The target was the elongation factor SelB fourth winged-helix domain-containing protein from a Chloroflexota bacterium.

Target sequence: MRVSDGVAFTTDAYREMAERVSAHIRANGSVTLAEVRDILSTSRKYSQALLEHMDAERITRRVGDARVLRRG

Starting antibody Fv, numbered sequentially along each chain: VH: QVQLQESGPGLVKPSETLSVTCTVSGGSIDLRKQSYGWIRQPPGKGLEWIGSIGEFGATIYNPSLKSRVTISVDTSKNQFSLKLSSVTAADTAVYYCARGRRVYDDSTGFTDGSFLFHWGQGTLVTVSS VL: DIQMTQSPSTLSASVGDSVTITCRASQSINNELAWYQQKPGKAPKLLIYKASSLQSGVPSRFSGSGSGTEFTLTISSLQPDDFATYYCQQDYGLFSTFGQGTKLEIK

The two are predicted to dock like this:
Amino acid sequence: MRVSDGVAFTTDAYREMAERVSAHIRANGSVTLAEVRDILSTSRKYSQALLEHMDAERITRRVGDARVLRRG
Amino acid sequence: QVQLQESGPGLVKPSETLSVTCTVSGGSIDLRKQSYGWIRQPPGKGLEWIGSIGEFGATIYNPSLKSRVTISVDTSKNQFSLKLSSVTAADTAVYYCARGRRVYDDSTGFTDGSFLFHWGQGTLVTVSS
Amino acid sequence: DIQMTQSPSTLSASVGDSVTITCRASQSINNELAWYQQKPGKAPKLLIYKASSLQSGVPSRFSGSGSGTEFTLTISSLQPDDFATYYCQQDYGLFSTFGQGTKLEIK
């Protein structure tokens, strides 16, 4: 699963990570990069790559230093 | 103690695919704890990072090489591999594999990046007609 | 992307001297800088990680300092064995990068 130019995850890993982040946003309204790092127990760089790809797929959008789910 | 050894073709013709394999011994490949990278060095020139594979099986590639790079792991053989497609003479280099890890510190936690504690000895790949 | 710039490109010094090599990052990498030594025909060897942490087995005459965007490697009391090329590296950003290298020549 290619998430940006030069970055790829396995398709199963992407699906699981994206669902965990989306579930957090549904419960709490938003997610920060620091919260994604905690949710996934991973580094800032992989968290950022995931969020940027979720933005590009119109799952999330940036609001200040956080992300929210994109309507529609 | 962990050792890395590159195995490559020596000579590759232009436009073909360059393939190098790194065999890990003295320990198992564990992508949850460690990252595995490829670095190259054209003769007489500096080090260039090619890409790495790490957590979640994530691969990260040098944007200057764009989509020409594929890094993969075969855990049953304890190997990870590099493929570089559509090569030219500019891809002539010594190819190194390396193993890194993030470093823990009580005051700051884990680093975001990895540091390359183990390197293979390198293998020269020449691209020539 | 984060670019790493080393200075100087070549440095000449005598045995017993102290030398300093500088590495600058185009944006902050906190303290996540590594220094490697490479001798001709050999693979690079990790000297310093996290800007100032000395790797096991590396002589204490090697030291590193800095944070943010400016970092130094200092080699005190140069020995003949210190003739080599030195590289800095960051992996703090998404894409890892090396400095262009500093060749240390011992007179």

All structures here were computed, not measured, so every effect on binding is a prediction.

## Step 1: Heavy-chain T59W and D112E

Heavy-chain T59W and D112E together came out level with the starting design in the prediction. In CDR-H2, Trp59 kept threonine's backbone hydrogen bond to target Ala8 and added packing against it. In CDR-H3, Glu112 preserved aspartate's interactions with target Arg44, including the salt bridge. The main bonds survived, which may explain the tie, and the starting sequence remained the working design.

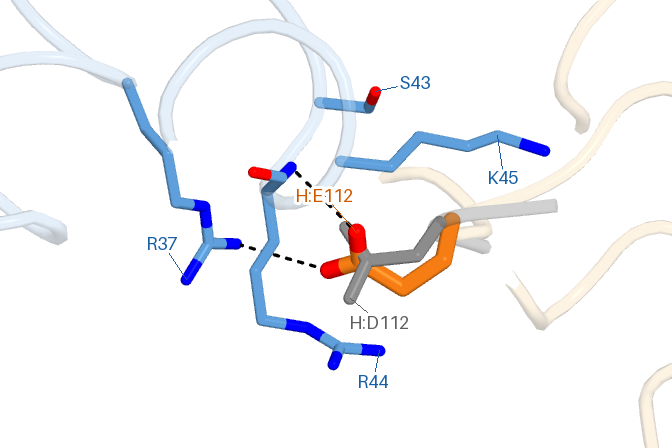
Heavy-chain D112E near target Arg44 and Lys45, with the old side chain gray, the new one orange and target residues blue. Each close-up shows one of several predicted models, with close polar atoms joined by dashes; the description keeps to bonds found in a majority of the models.

## Step 2: Heavy-chain I60T

Heavy-chain I60T made no appreciable difference to the prediction. Ile60 had rested against target Tyr46, whereas the smaller, more polar threonine only grazed Gly6, Val7 and Tyr46. Isoleucine's contact apparently contributed little, but the edit was not kept.

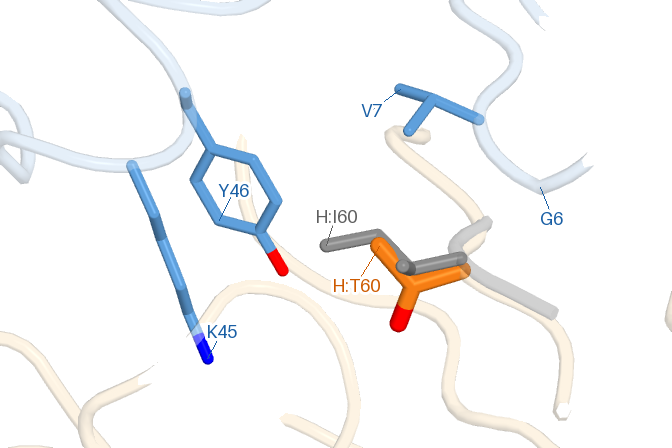
Heavy-chain I60T beside target Gly6, Val7 and Tyr46.

## Step 3: Light-chain G93R

With light-chain G93R, the design fell behind in the prediction. Gly93 in CDR-L3 had hydrogen-bonded through its backbone to target Lys45, and the variant could not be placed reliably on the target. A long, positive side chain probably fitted poorly beside the target's positive Arg44 and Lys45. Glycine stayed.

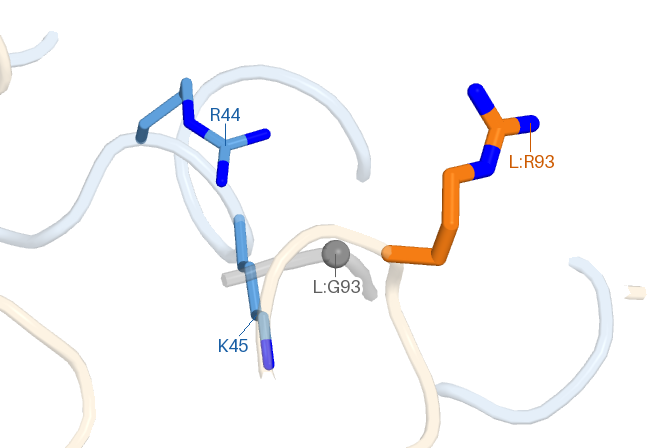
Light-chain G93R near target Arg44 and Lys45.

## Step 4: Heavy-chain Y61R and D112T, light-chain D91Y

Heavy-chain Y61R and D112T, combined with light-chain D91Y, came out behind in the prediction. Heavy-chain Tyr61 had only brushed target Gly6, but heavy-chain Asp112 and light-chain Asp91 had formed salt bridges with target Arg44 and Lys45, respectively. The variant's binding mode was uncertain. Removing both acids from this basic patch was a plausible cause, although no edit was tested alone. All were discarded.

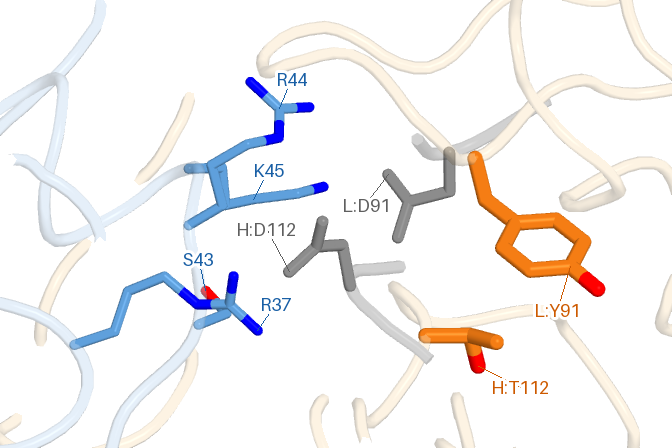
Heavy-chain D112T and light-chain D91Y near target Arg44 and Lys45, with the variant overlaid on the earlier pose.

## Step 5: Heavy-chain I60L and R102M

Heavy-chain I60L and R102M moved the design ahead in the prediction. Leu60 traded isoleucine's contact with target Tyr46 for packing against Val7 and Lys45. In CDR-H3, Arg102 had lain against target Ser43, while Met102 only skimmed Ser43 and Tyr46. Heavy-chain Lys66, in the framework, also gained contacts with target Arg2 and Gly6. Either a better fit at 60 or less positive charge near the basic patch could have helped. Both edits entered the working design.

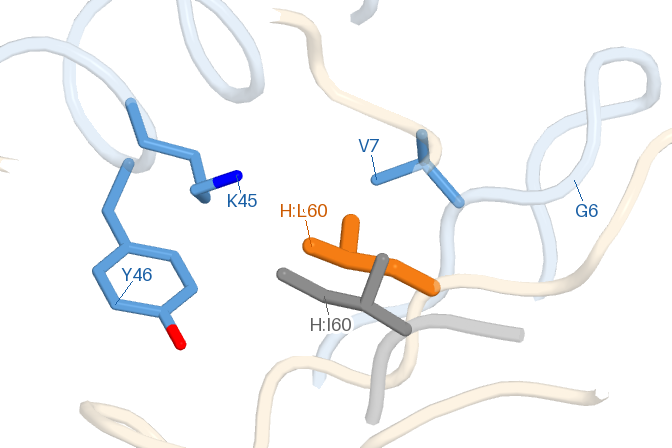
Heavy-chain I60L among target Val7, Lys45 and Tyr46.

## Step 6: Heavy-chain L60H

Heavy-chain L60H came out far behind in the prediction. Leucine had nestled against target Val7 and Lys45, and histidine left no dependable model of the complex. Since the small, polar threonine had been tolerated earlier, the rigid ring seemed a likelier problem than polarity alone. Leucine was retained.

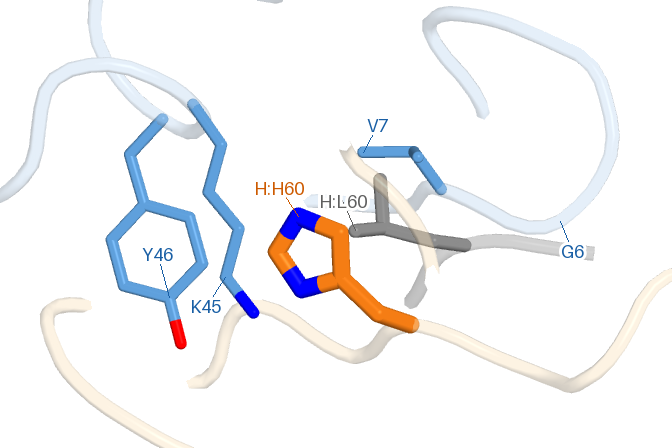
Heavy-chain L60H beside target Val7 and Lys45.

## Step 7: Heavy-chain F56L and T59V, light-chain Y92W

The combination of heavy-chain F56L and T59V with light-chain Y92W came out ahead in the prediction. Heavy-chain Phe56 had contacted target Met17, Thr42 and Tyr46; leucine kept these and also reached Phe9 and Leu40, suggesting that its branched shape suited this largely hydrophobic pocket. Heavy-chain Val59 preserved the backbone bond to target Ala8, and light-chain Trp92 retained tyrosine's packing and backbone bond with target Arg44. Heavy-chain Glu55 gained contacts with target Thr42 and Ser43. The credit could not be divided, and all three edits were carried forward.

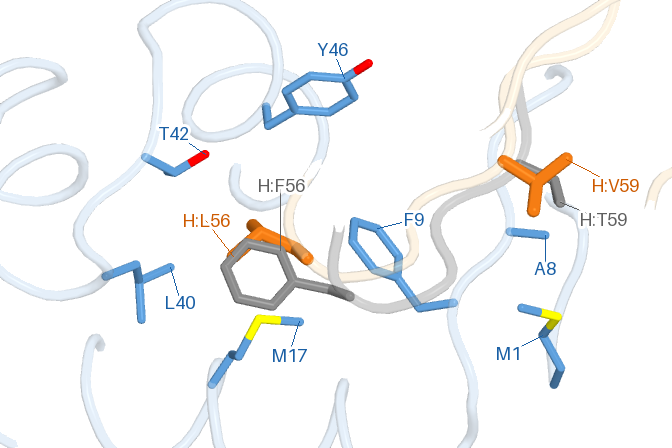
Heavy-chain F56L and T59V with target Ala8, Phe9, Met17, Leu40, Thr42 and Tyr46.

## Step 8: Heavy-chain L56A, L60F and G109S

Heavy-chain L56A, L60F and G109S left the design far behind in the prediction. Leu56 had occupied the pocket, Leu60 now sat against target Val7 and Tyr46, and Gly109 had made a backbone hydrogen bond to target Arg37. No trustworthy pose emerged. Alanine may have left a cavity, phenylalanine may have crowded its site, or serine may have strained CDR-H3. None was kept.

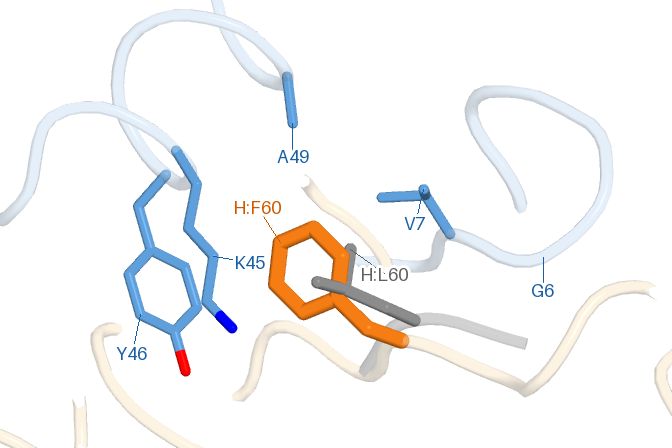
Heavy-chain L60F near target Val7, Lys45 and Tyr46.

## Step 9: Heavy-chain L56E

Heavy-chain L56E also finished far behind in the prediction. Leucine had been surrounded by target Phe9, Met17, Leu40, Thr42 and Tyr46, and with glutamate the complex could not be modeled with confidence. Burying a carboxylate without a charged partner is costly, which probably explained the loss. The edit was rejected.

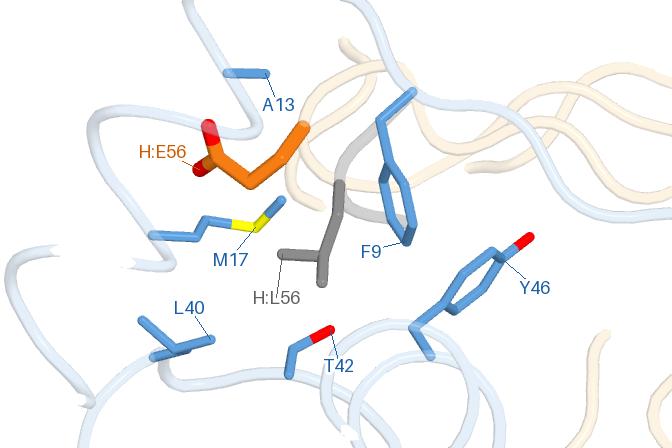
Heavy-chain L56E among target Phe9, Met17, Leu40 and Tyr46.

## Step 10: Light-chain F95R

The prediction put light-chain F95R behind the working design. Phe95 had covered target Gly6 and Val7, whereas arginine found no consistent partner. Heavy-chain Lys66 also lost its contact with target Gly6, and heavy-chain Met102 its contact with Tyr46. A flat, nonpolar ring seemed better suited to this target loop than a flexible, charged chain, and phenylalanine stayed.

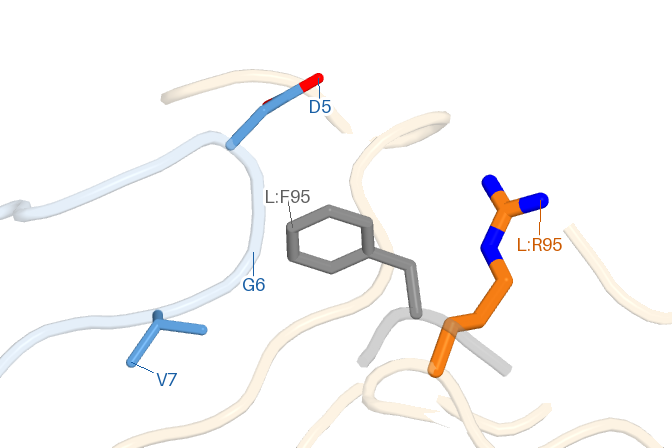
Light-chain F95R beside target Asp5, Gly6 and Val7.

## Step 11: Heavy-chain G54V and M102Y, light-chain L94E

Heavy-chain G54V and M102Y, together with light-chain L94E, fell far behind in the prediction. Heavy-chain Gly54 had lain just within reach of target Tyr46, heavy-chain Met102 against Ser43 and Tyr46, and light-chain Leu94 against Lys45 and Ala49. The variant's placement was unreliable. Extra bulk around target Tyr46 or an acid near target Glu52 could have been responsible. The working design was unchanged.

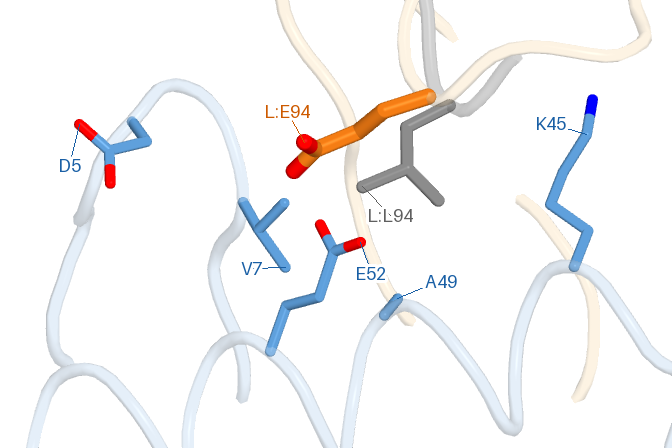
Light-chain L94E near target Lys45, Ala49 and Glu52, with the variant superimposed on the earlier pose.

## Step 12: Light-chain F95P

Light-chain F95P came out well behind in the prediction, a large setback. Proline did not replace phenylalanine's contacts with target Gly6 and Val7, and the antibody shifted. Heavy-chain Glu55 lost its bonds to target Thr42 and Ser43, while heavy-chain Ala58 and Tyr61 formed new ones elsewhere. Proline may have distorted CDR-L3 as well as removing the ring, which would explain why it fared worse than arginine. It was dropped.

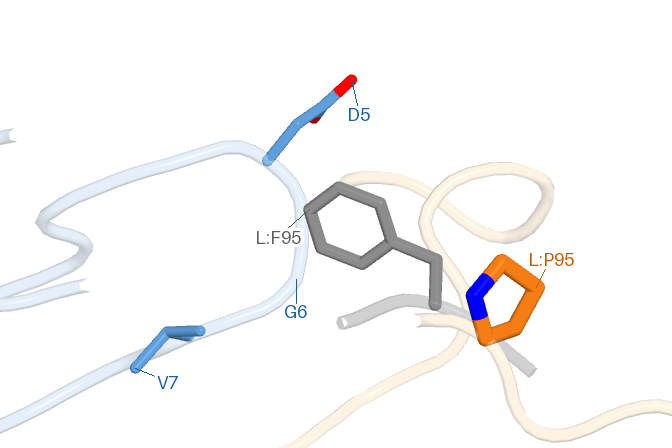
Light-chain F95P next to target Asp5, Gly6 and Val7.

## Step 13: Heavy-chain E55D

Heavy-chain E55D came out ahead in the prediction. The shorter acid kept the hydrogen bond to target Thr42 and the packing against Tyr46, but gave up packing against Thr42 and the bond to the Ser43 backbone. Heavy-chain Asp112 gained packing against target Arg44 as heavy-chain Phe110 lost it. These contacts did not explain the improvement. Asp55 joined the working design.

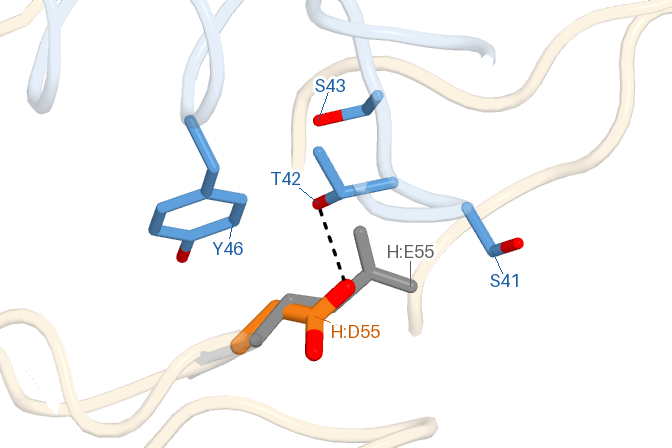
Heavy-chain E55D with target Thr42, Ser43 and Tyr46.

## Step 14: Heavy-chain D112Q

With heavy-chain D112Q, the design again pulled ahead in the prediction. Glutamine gave up the salt bridge with target Arg44 but hydrogen-bonded to Arg44 and Gln48, added packing against Lys45 and kept the bond to its backbone. Heavy-chain Met102, Phe110 and Thr111 also gained contacts along target Ser43 to Lys45. The similarly long glutamate had brought no gain in step 1, albeit alongside another edit, so the amide's ability to both donate and accept hydrogen bonds may have mattered. The edit was kept.

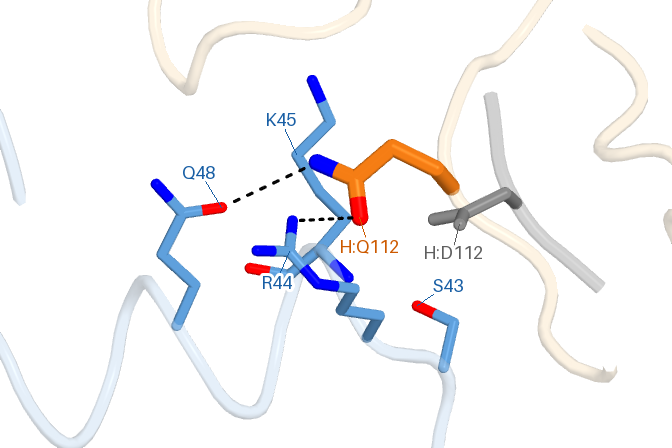
Heavy-chain D112Q with target Arg44, Lys45 and Gln48.

## Step 15: Heavy-chain L56G and A58E

Heavy-chain L56G and A58E sent the design far behind in the prediction. Leu56 had filled the pocket, and Ala58 had fitted against target Phe9 and Tyr46. The variant had no well-defined pose. Emptying the pocket and pressing a charge against aromatic rings were both plausible causes, and neither edit was retained.

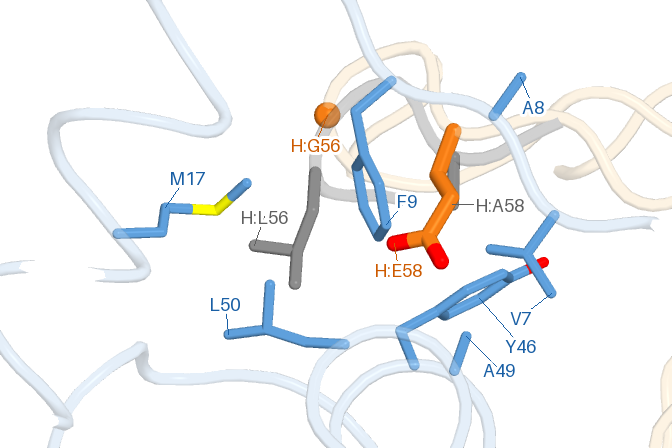
Heavy-chain A58E and L56G near target Phe9, Met17 and Tyr46, with the variant overlaid on the earlier pose.

## Step 16: Light-chain L94H

Light-chain L94H landed far behind in the prediction. Leu94 had by now settled against Gln48, Ala49 and Glu52 on a target helix, and with histidine the docking became uncertain. A polar ring probably matched the surface around target Ala49 less well than leucine, which was kept.

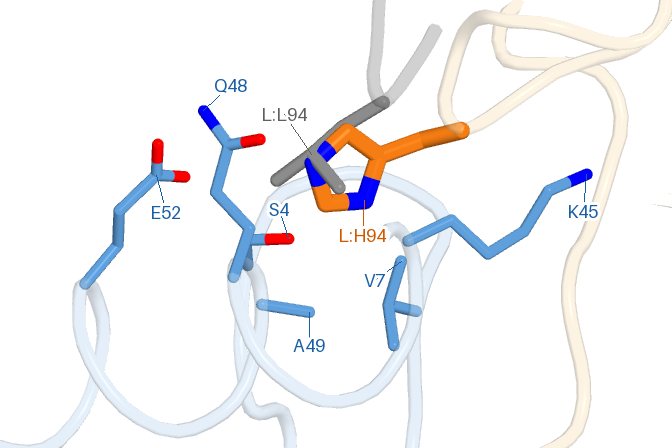
Light-chain L94H beside target Gln48, Ala49 and Glu52.

## The final design

The best design, reached in step 14, came out far ahead of the start in the prediction and had a confidently modeled interface. It carried heavy-chain E55D, F56L, T59V, I60L, R102M and D112Q, plus light-chain Y92W.

Final sequence: VH: QVQLQESGPGLVKPSETLSVTCTVSGGSIDLRKQSYGWIRQPPGKGLEWIGSIGDLGAVLYNPSLKSRVTISVDTSKNQFSLKLSSVTAADTAVYYCARGRMVYDDSTGFTQGSFLFHWGQGTLVTVSS VL: DIQMTQSPSTLSASVGDSVTITCRASQSINNELAWYQQKPGKAPKLLIYKASSLQSGVPSRFSGSGSGTEFTLTISSLQPDDFATYYCQQDWGLFSTFGQGTKLEIK

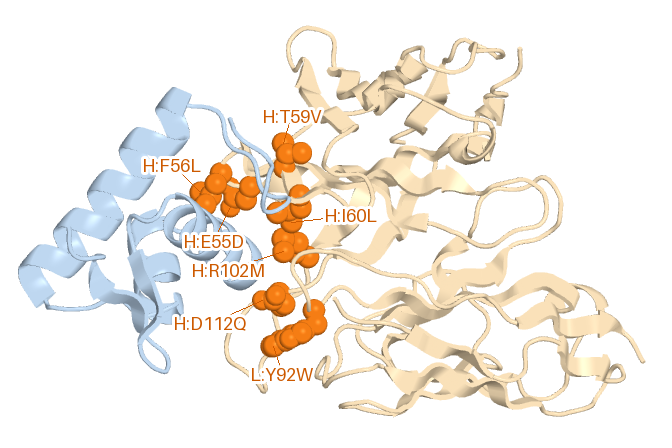
The final complex, with the target pale blue, the binder pale orange and side chains that differ from the start as orange spheres.

Around target Phe9, Met17, Leu40 and Tyr46, the predictions favored nonpolar side chains: leucine at heavy-chain 56, with a small alanine at 58. The short acid of heavy-chain Asp55 was preferred beside target Thr42. Heavy-chain 59 bonded to target Ala8 through its backbone and accepted varied side chains, while heavy-chain Leu60 and light-chain Phe95 suited the loop around target Val7.

Along the target helix from Arg44 to Glu52, the favored design offered hydrogen bonds from heavy-chain Gln112, a salt bridge from light-chain Asp91 to Lys45, and packing from heavy-chain Met102 and light-chain Trp92 and Leu94. Light-chain 93 remained glycine.

The predictions argued against charge at heavy-chain 56, histidine at heavy-chain 60 or light-chain 94, arginine at light-chain 93 or 95, and proline at light-chain 95. Less certainly, because these edits came only in combinations, they disfavored shrinking heavy-chain 56 to alanine or glycine, adding bulk near target Tyr46, and removing the acid that paired with target Lys45.